# Nanobody changes against a pentatricopeptide repeat protein

How can a nanobody grip a largely helical surface where leucines and valines lie among glutamines, threonines and exposed backbone? It must cover the nonpolar patches while finding partners for the polar groups it buries. This site belonged to a mitochondrial pentatricopeptide repeat-containing protein from Pentapetalae.

Target sequence: MTLYMPLFKACTTLRSLTRLHAHLTVTGLQKDPLASTKLIESYSQMGSVQTSRLVFDQFPNPDSFMWGVLIKCYVWNGLFEEAISVYQNMLERLAELNQFVFPSVLRACSAINDLRMGKKVHAMIVKSGFESDP

Starting nanobody: QVQLQESGGGLVQAGGSLRLSCAASGTVSSIVETGWYRQAPGKERELVAGILVTGFALYADSVKSRFTISRDNAKNTVYLQMNSLKPEDTAVYYCAAGARGGRYRLYWGQGTQVTVSS

All structures and binding changes here were computed by a model, and none was observed experimentally. Numbering runs sequentially along each chain, without an antibody scheme. Each design altered the incumbent, the best binder so far, and was compared with it. Changes always refer to nanobody residues.

## E33→D

In CDR1, E33 lay against target S48 and Q50 and hydrogen-bonded to the backbone of V49, Q50 and T51, plus the T51 side chain. Shortening it was predicted to diminish binding. No reliable pose emerged; aspartate keeps the charge but probably could not reach that network.

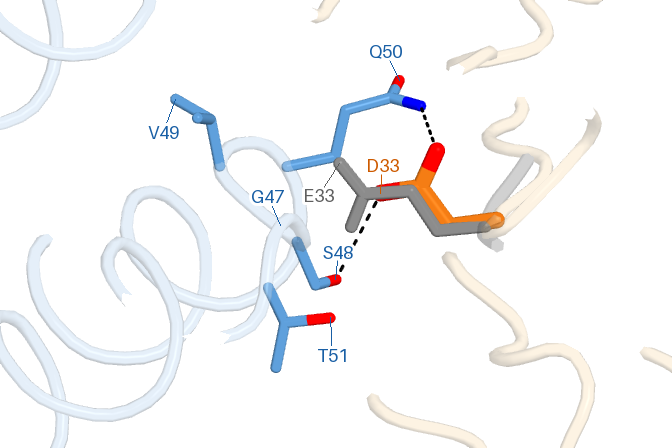
E33→D near target G47 through T51, with the old side chain gray, the new one orange and target residues blue. Only one of the repeated predictions is pictured each time, with dashes for its possible hydrogen bonds; only those that persist from model to model count as bonds in the text.

## L106→I

L106, in CDR3, rested on target Q50 and L79. Isoleucine brought a large predicted loss. The complex could not be placed with confidence, suggesting that side-chain shape mattered as well as hydrophobicity.

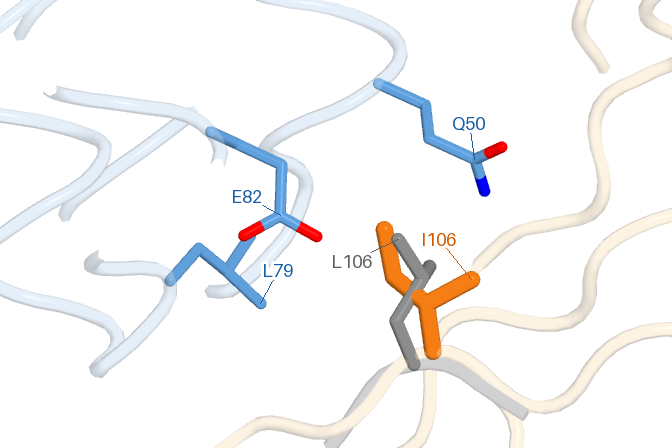
L106→I beside target Q50, L79 and E82.

## G50→Y

The CDR2 glycine only grazed target L54. With tyrosine, predicted affinity fell sharply. The model found no dependable arrangement, perhaps because the ring needed space that the target occupied.

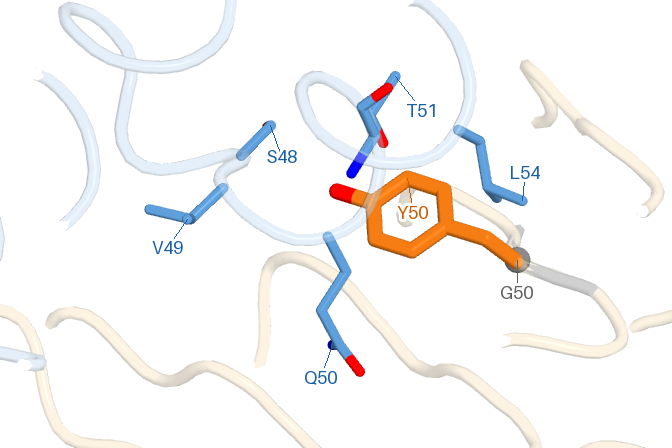
G50→Y overlaid on the incumbent's pose, near target Q50, T51 and L54.

## T34→F

T34, in CDR1, brushed target Q50. Phenylalanine was predicted to be strongly deleterious. The pose became uncertain; so slight an original contact does not explain why, though the ring may have distorted the loop.

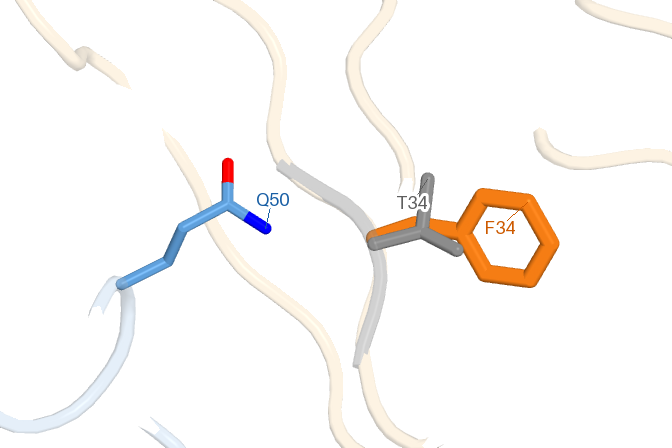
T34→F with target Q50.

## G35→H + L52→F

G35, in CDR1, skimmed target Q50, while L52, in CDR2, met target L14 and T51. The modelled interface deteriorated greatly. No convincing pose remained, and either larger residue could have caused crowding.

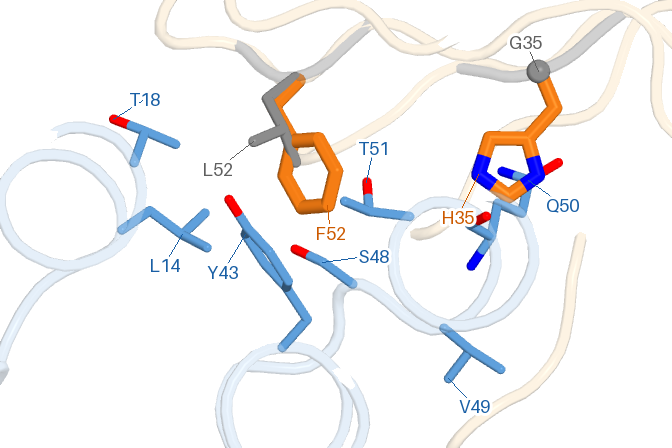
G35→H + L52→F overlaid on the incumbent's pose, near target L14, Q50 and T51.

## Y104→L

The CDR3 tyrosine covered target G47, V49, N77 and L79. Leucine was predicted to diminish binding severely. Its placement was unreliable, possibly because it offered neither a broad ring nor a polar group.

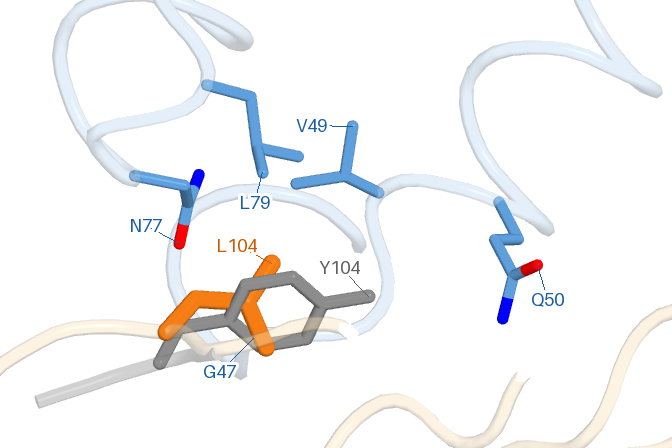
Y104→L among target G47, V49, N77 and L79.

## Y104→T

The same tyrosine, spanning target G47, V49, N77 and L79, became threonine. Predicted affinity rose, making this the incumbent. T104 touched and hydrogen-bonded to target N77, so a hydroxyl, which leucine lacked, may have compensated for the lost ring. Elsewhere, binder V32 reached target L14, F56 reached A22, and E33 added a hydrogen bond to Q50.

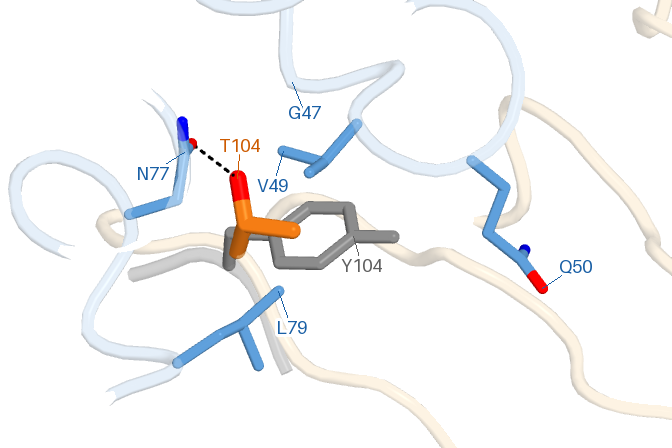
Y104→T among target G47, V49, N77 and L79.

## V32→T

V32, in CDR1, now leaned on target L14. Threonine was predicted to be beneficial and was carried forward alongside T104. It only brushed target L14, G47 and S48, so the contacts did not explain the gain.

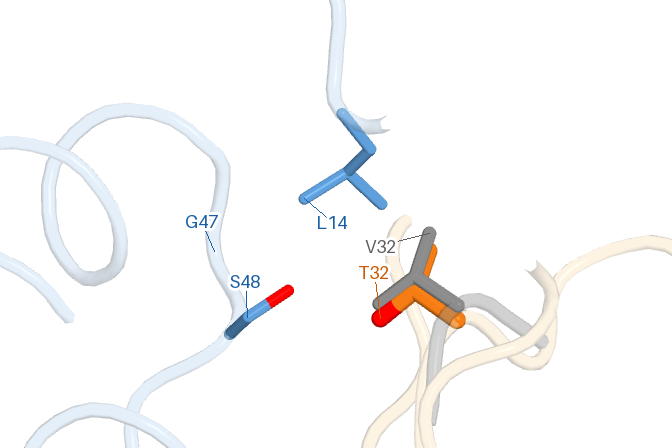
V32→T near target L14, G47 and S48.

## L52→W

In this incumbent, L52 nestled among target L14, Y43 and T51. Tryptophan produced a steep predicted loss. The model could not settle on a pose, probably because the indole was too large for that space.

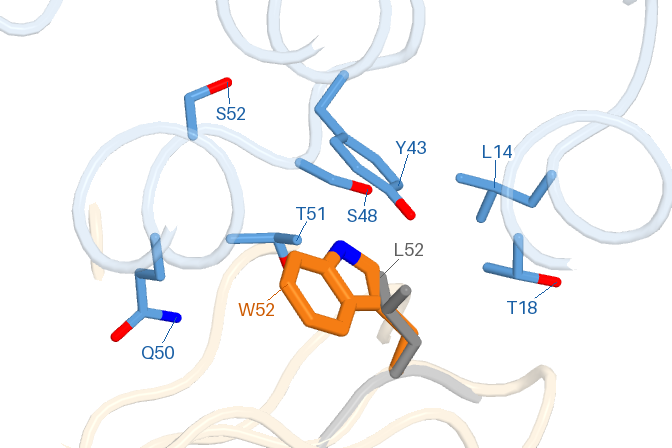
L52→W overlaid on the incumbent's pose, near target L14, Y43 and T51.

## F56→L

The CDR2 phenylalanine lay along target T18, H21 and A22. Predicted affinity dropped heavily with leucine. No trustworthy pose was found, suggesting that this helix face favored a broad, flat ring.

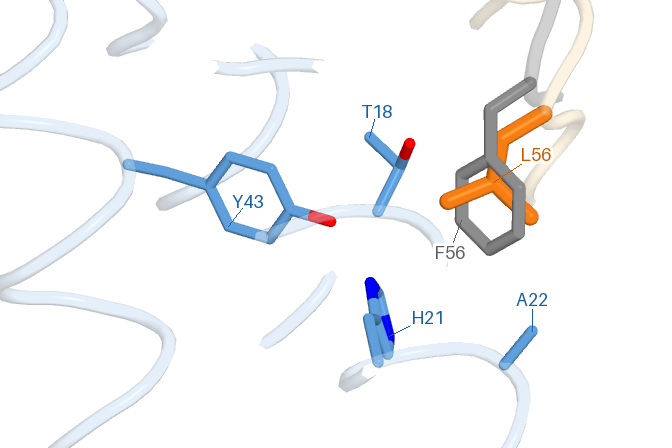
F56→L beside target T18, H21, A22 and Y43.

## E33→H

E33 still hydrogen-bonded to the target backbone from V49 to T51. Histidine was predicted to be highly deleterious. The nanobody adopted a different pose, with H33 bonding to the backbone of target L3 and touching L3, L7 and H23. An imidazole presumably could not replace a carboxylate accepting several hydrogen bonds.

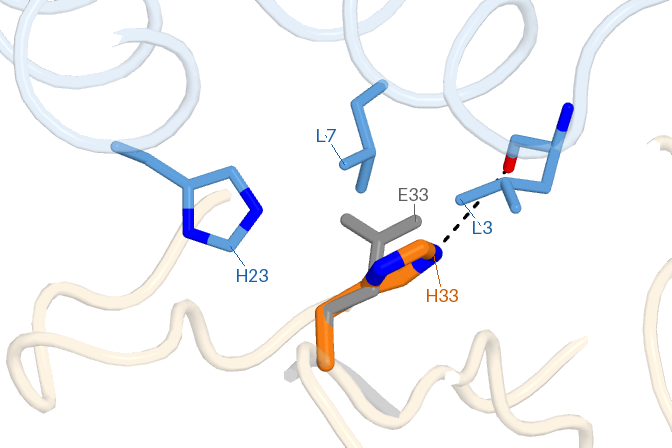
E33→H near target L3, L7 and H23, with the incumbent overlaid on the variant's pose.

## V53→I + T104→Y

V53, in CDR2, scarcely reached target L14; T104 touched target G47 and N77, hydrogen-bonding to the latter. The modelled interface improved, and this became the incumbent, retaining T32. I53 pressed against target L14, and the restored tyrosine again covered G47, V49, N77 and L79. Binder T32 gained a hydrogen bond to the target G47 backbone, while binder R100 lost one to the M46 backbone. Fuller nonpolar packing may have helped, but neither change was tested alone in this background.

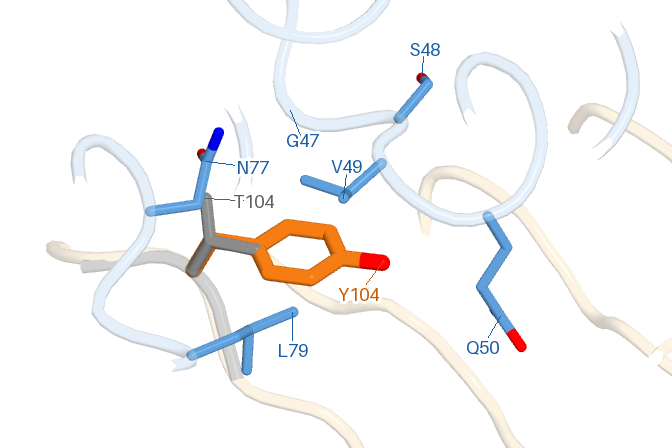
T104→Y among target G47, V49, N77 and L79.

## L52→R + Y59→Q

L52 contacted target L14, Y43 and T51, and the backbone of Y59, also in CDR2, hydrogen-bonded to target Q58. The pair was predicted to diminish binding greatly. Neither new residue held a consistent contact, and binder T54 and R100 lost their packing against target L14 and M46, respectively. A charge in leucine's largely nonpolar niche was a plausible cause, though the effects could not be separated.

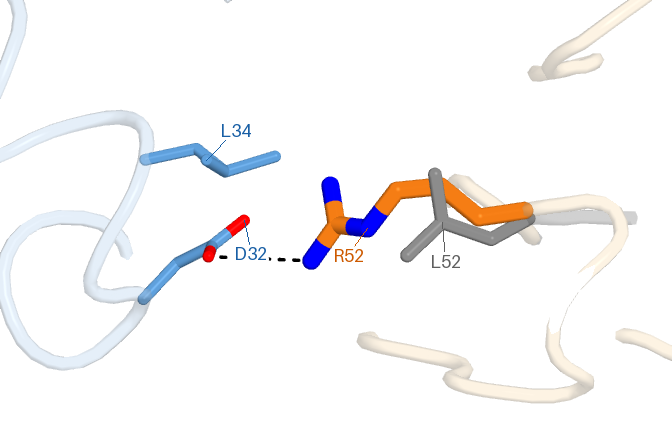
L52→R near target D32 and L34, with the incumbent overlaid on the variant's pose.

## T32→V + L106→D

T32 bonded to the target G47 backbone, and L106 lay against target Q50 and L79. Together the changes gave a predicted loss. The pose shifted, putting V32 against target T27 and D106 against target M1 and L3. Removing the hydroxyl, introducing the charge, or both may have been responsible.

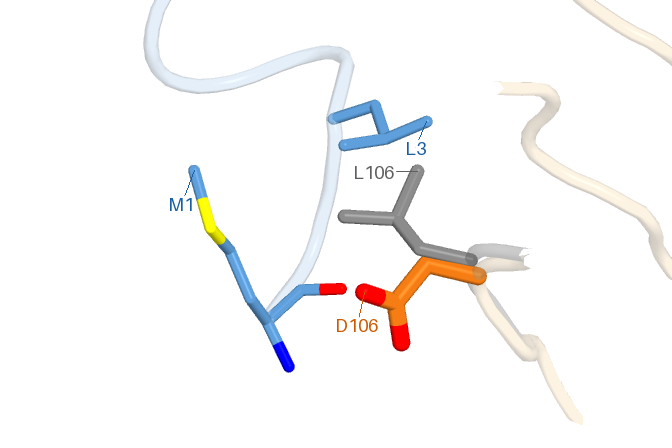
L106→D near target M1 and L3, with the incumbent overlaid on the variant's pose.

## L106→G

The leucine bridging target Q50 and L79 was replaced with glycine. Predicted affinity fell a long way. G106 merely grazed target M1 and L3, while binder T54 lost target L14 and Y104 lost L79. As with isoleucine, leucine's particular fit seemed to have been missed.

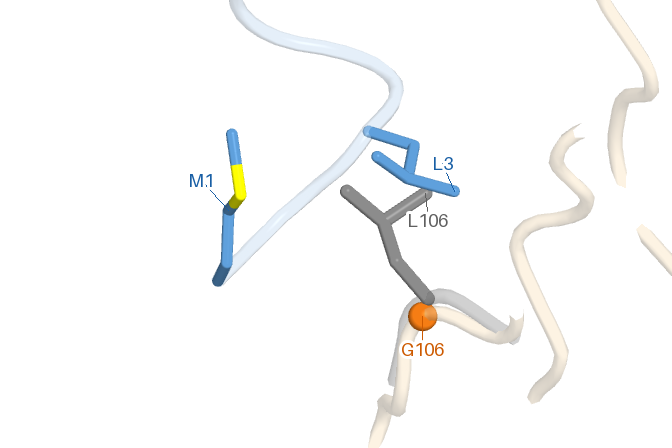
L106→G near target M1 and L3, with the incumbent overlaid on the variant's pose.

## E33→F

E33 supplied the hydrogen bonds to target V49, Q50 and T51. With phenylalanine, the modelled interface deteriorated markedly. No credible pose emerged, consistent with the aspartate and histidine results: the position apparently needed both reach and a carboxylate.

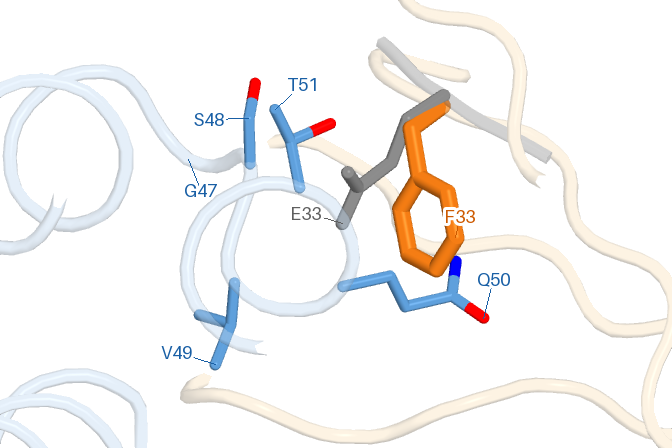
E33→F overlaid on the incumbent's pose, near target G47 through T51.

## G35→L

G35 made only glancing contact with target Q50. Leucine was predicted to be roughly neutral, and the incumbent stayed. L35 settled against target Q50 and binder T32 against G47. However, binder Y37 lost its packing with Q50, A96 its backbone hydrogen bond to Q50, and L106 its contact with L79. Gains and losses apparently cancelled.

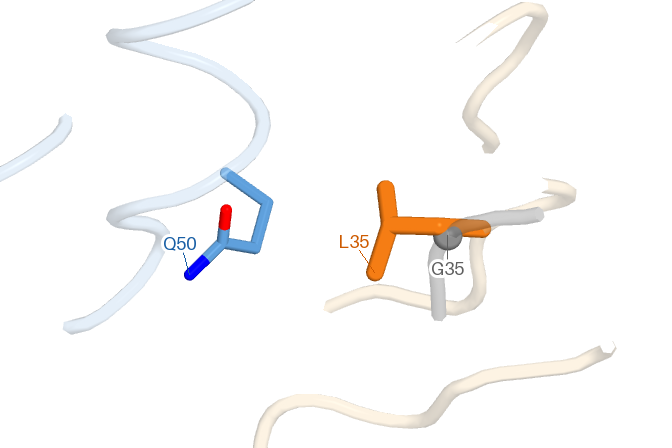
G35→L with target Q50.

## What the predictions favor

The best design overall came from V53→I + T104→Y. It differed from the start only by V32→T + V53→I, yet had a confidently modelled interface and a large predicted gain in binding.

Final nanobody: QVQLQESGGGLVQAGGSLRLSCAASGTVSSITETGWYRQAPGKERELVAGILITGFALYADSVKSRFTISRDNAKNTVYLQMNSLKPEDTAVYYCAAGARGGRYRLYWGQGTQVTVSS

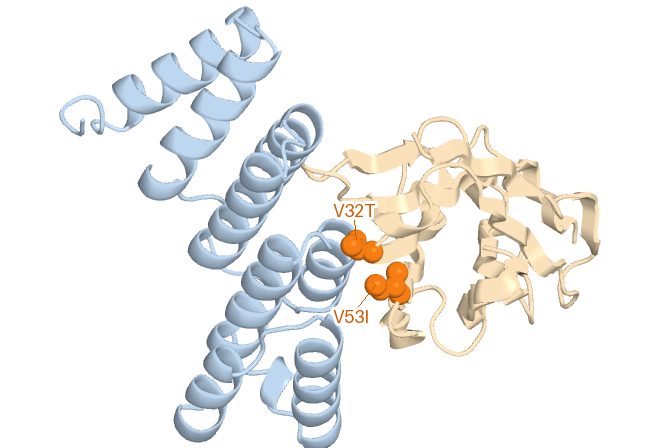
The final complex, with the target pale blue, the binder pale orange and side chains that differ from the start as orange spheres.

At the center, the predictions favored glutamate at binder position 33, bonding to the target's V49 to T51 backbone. Neighboring target Q50 was enclosed by binder Y37, L47, A96 and L106, with leucine preferred to every alternative tried at 106.

Along the helix carrying target L14 through A22, they favored leucine at binder position 52 and an aromatic ring at 56, with I53 adding nonpolar contact. At the edges, threonine suited position 32 near target G47, while 104 accepted tyrosine or threonine near target N77, depending on the background.

The predictions argued against shortening or replacing binder E33, placing large rings at 34, 50 or 52, and trading L106 or F56 for other nonpolar shapes. Added contact alone, as at position 35, brought no predicted benefit when it came at the expense of neighboring contacts.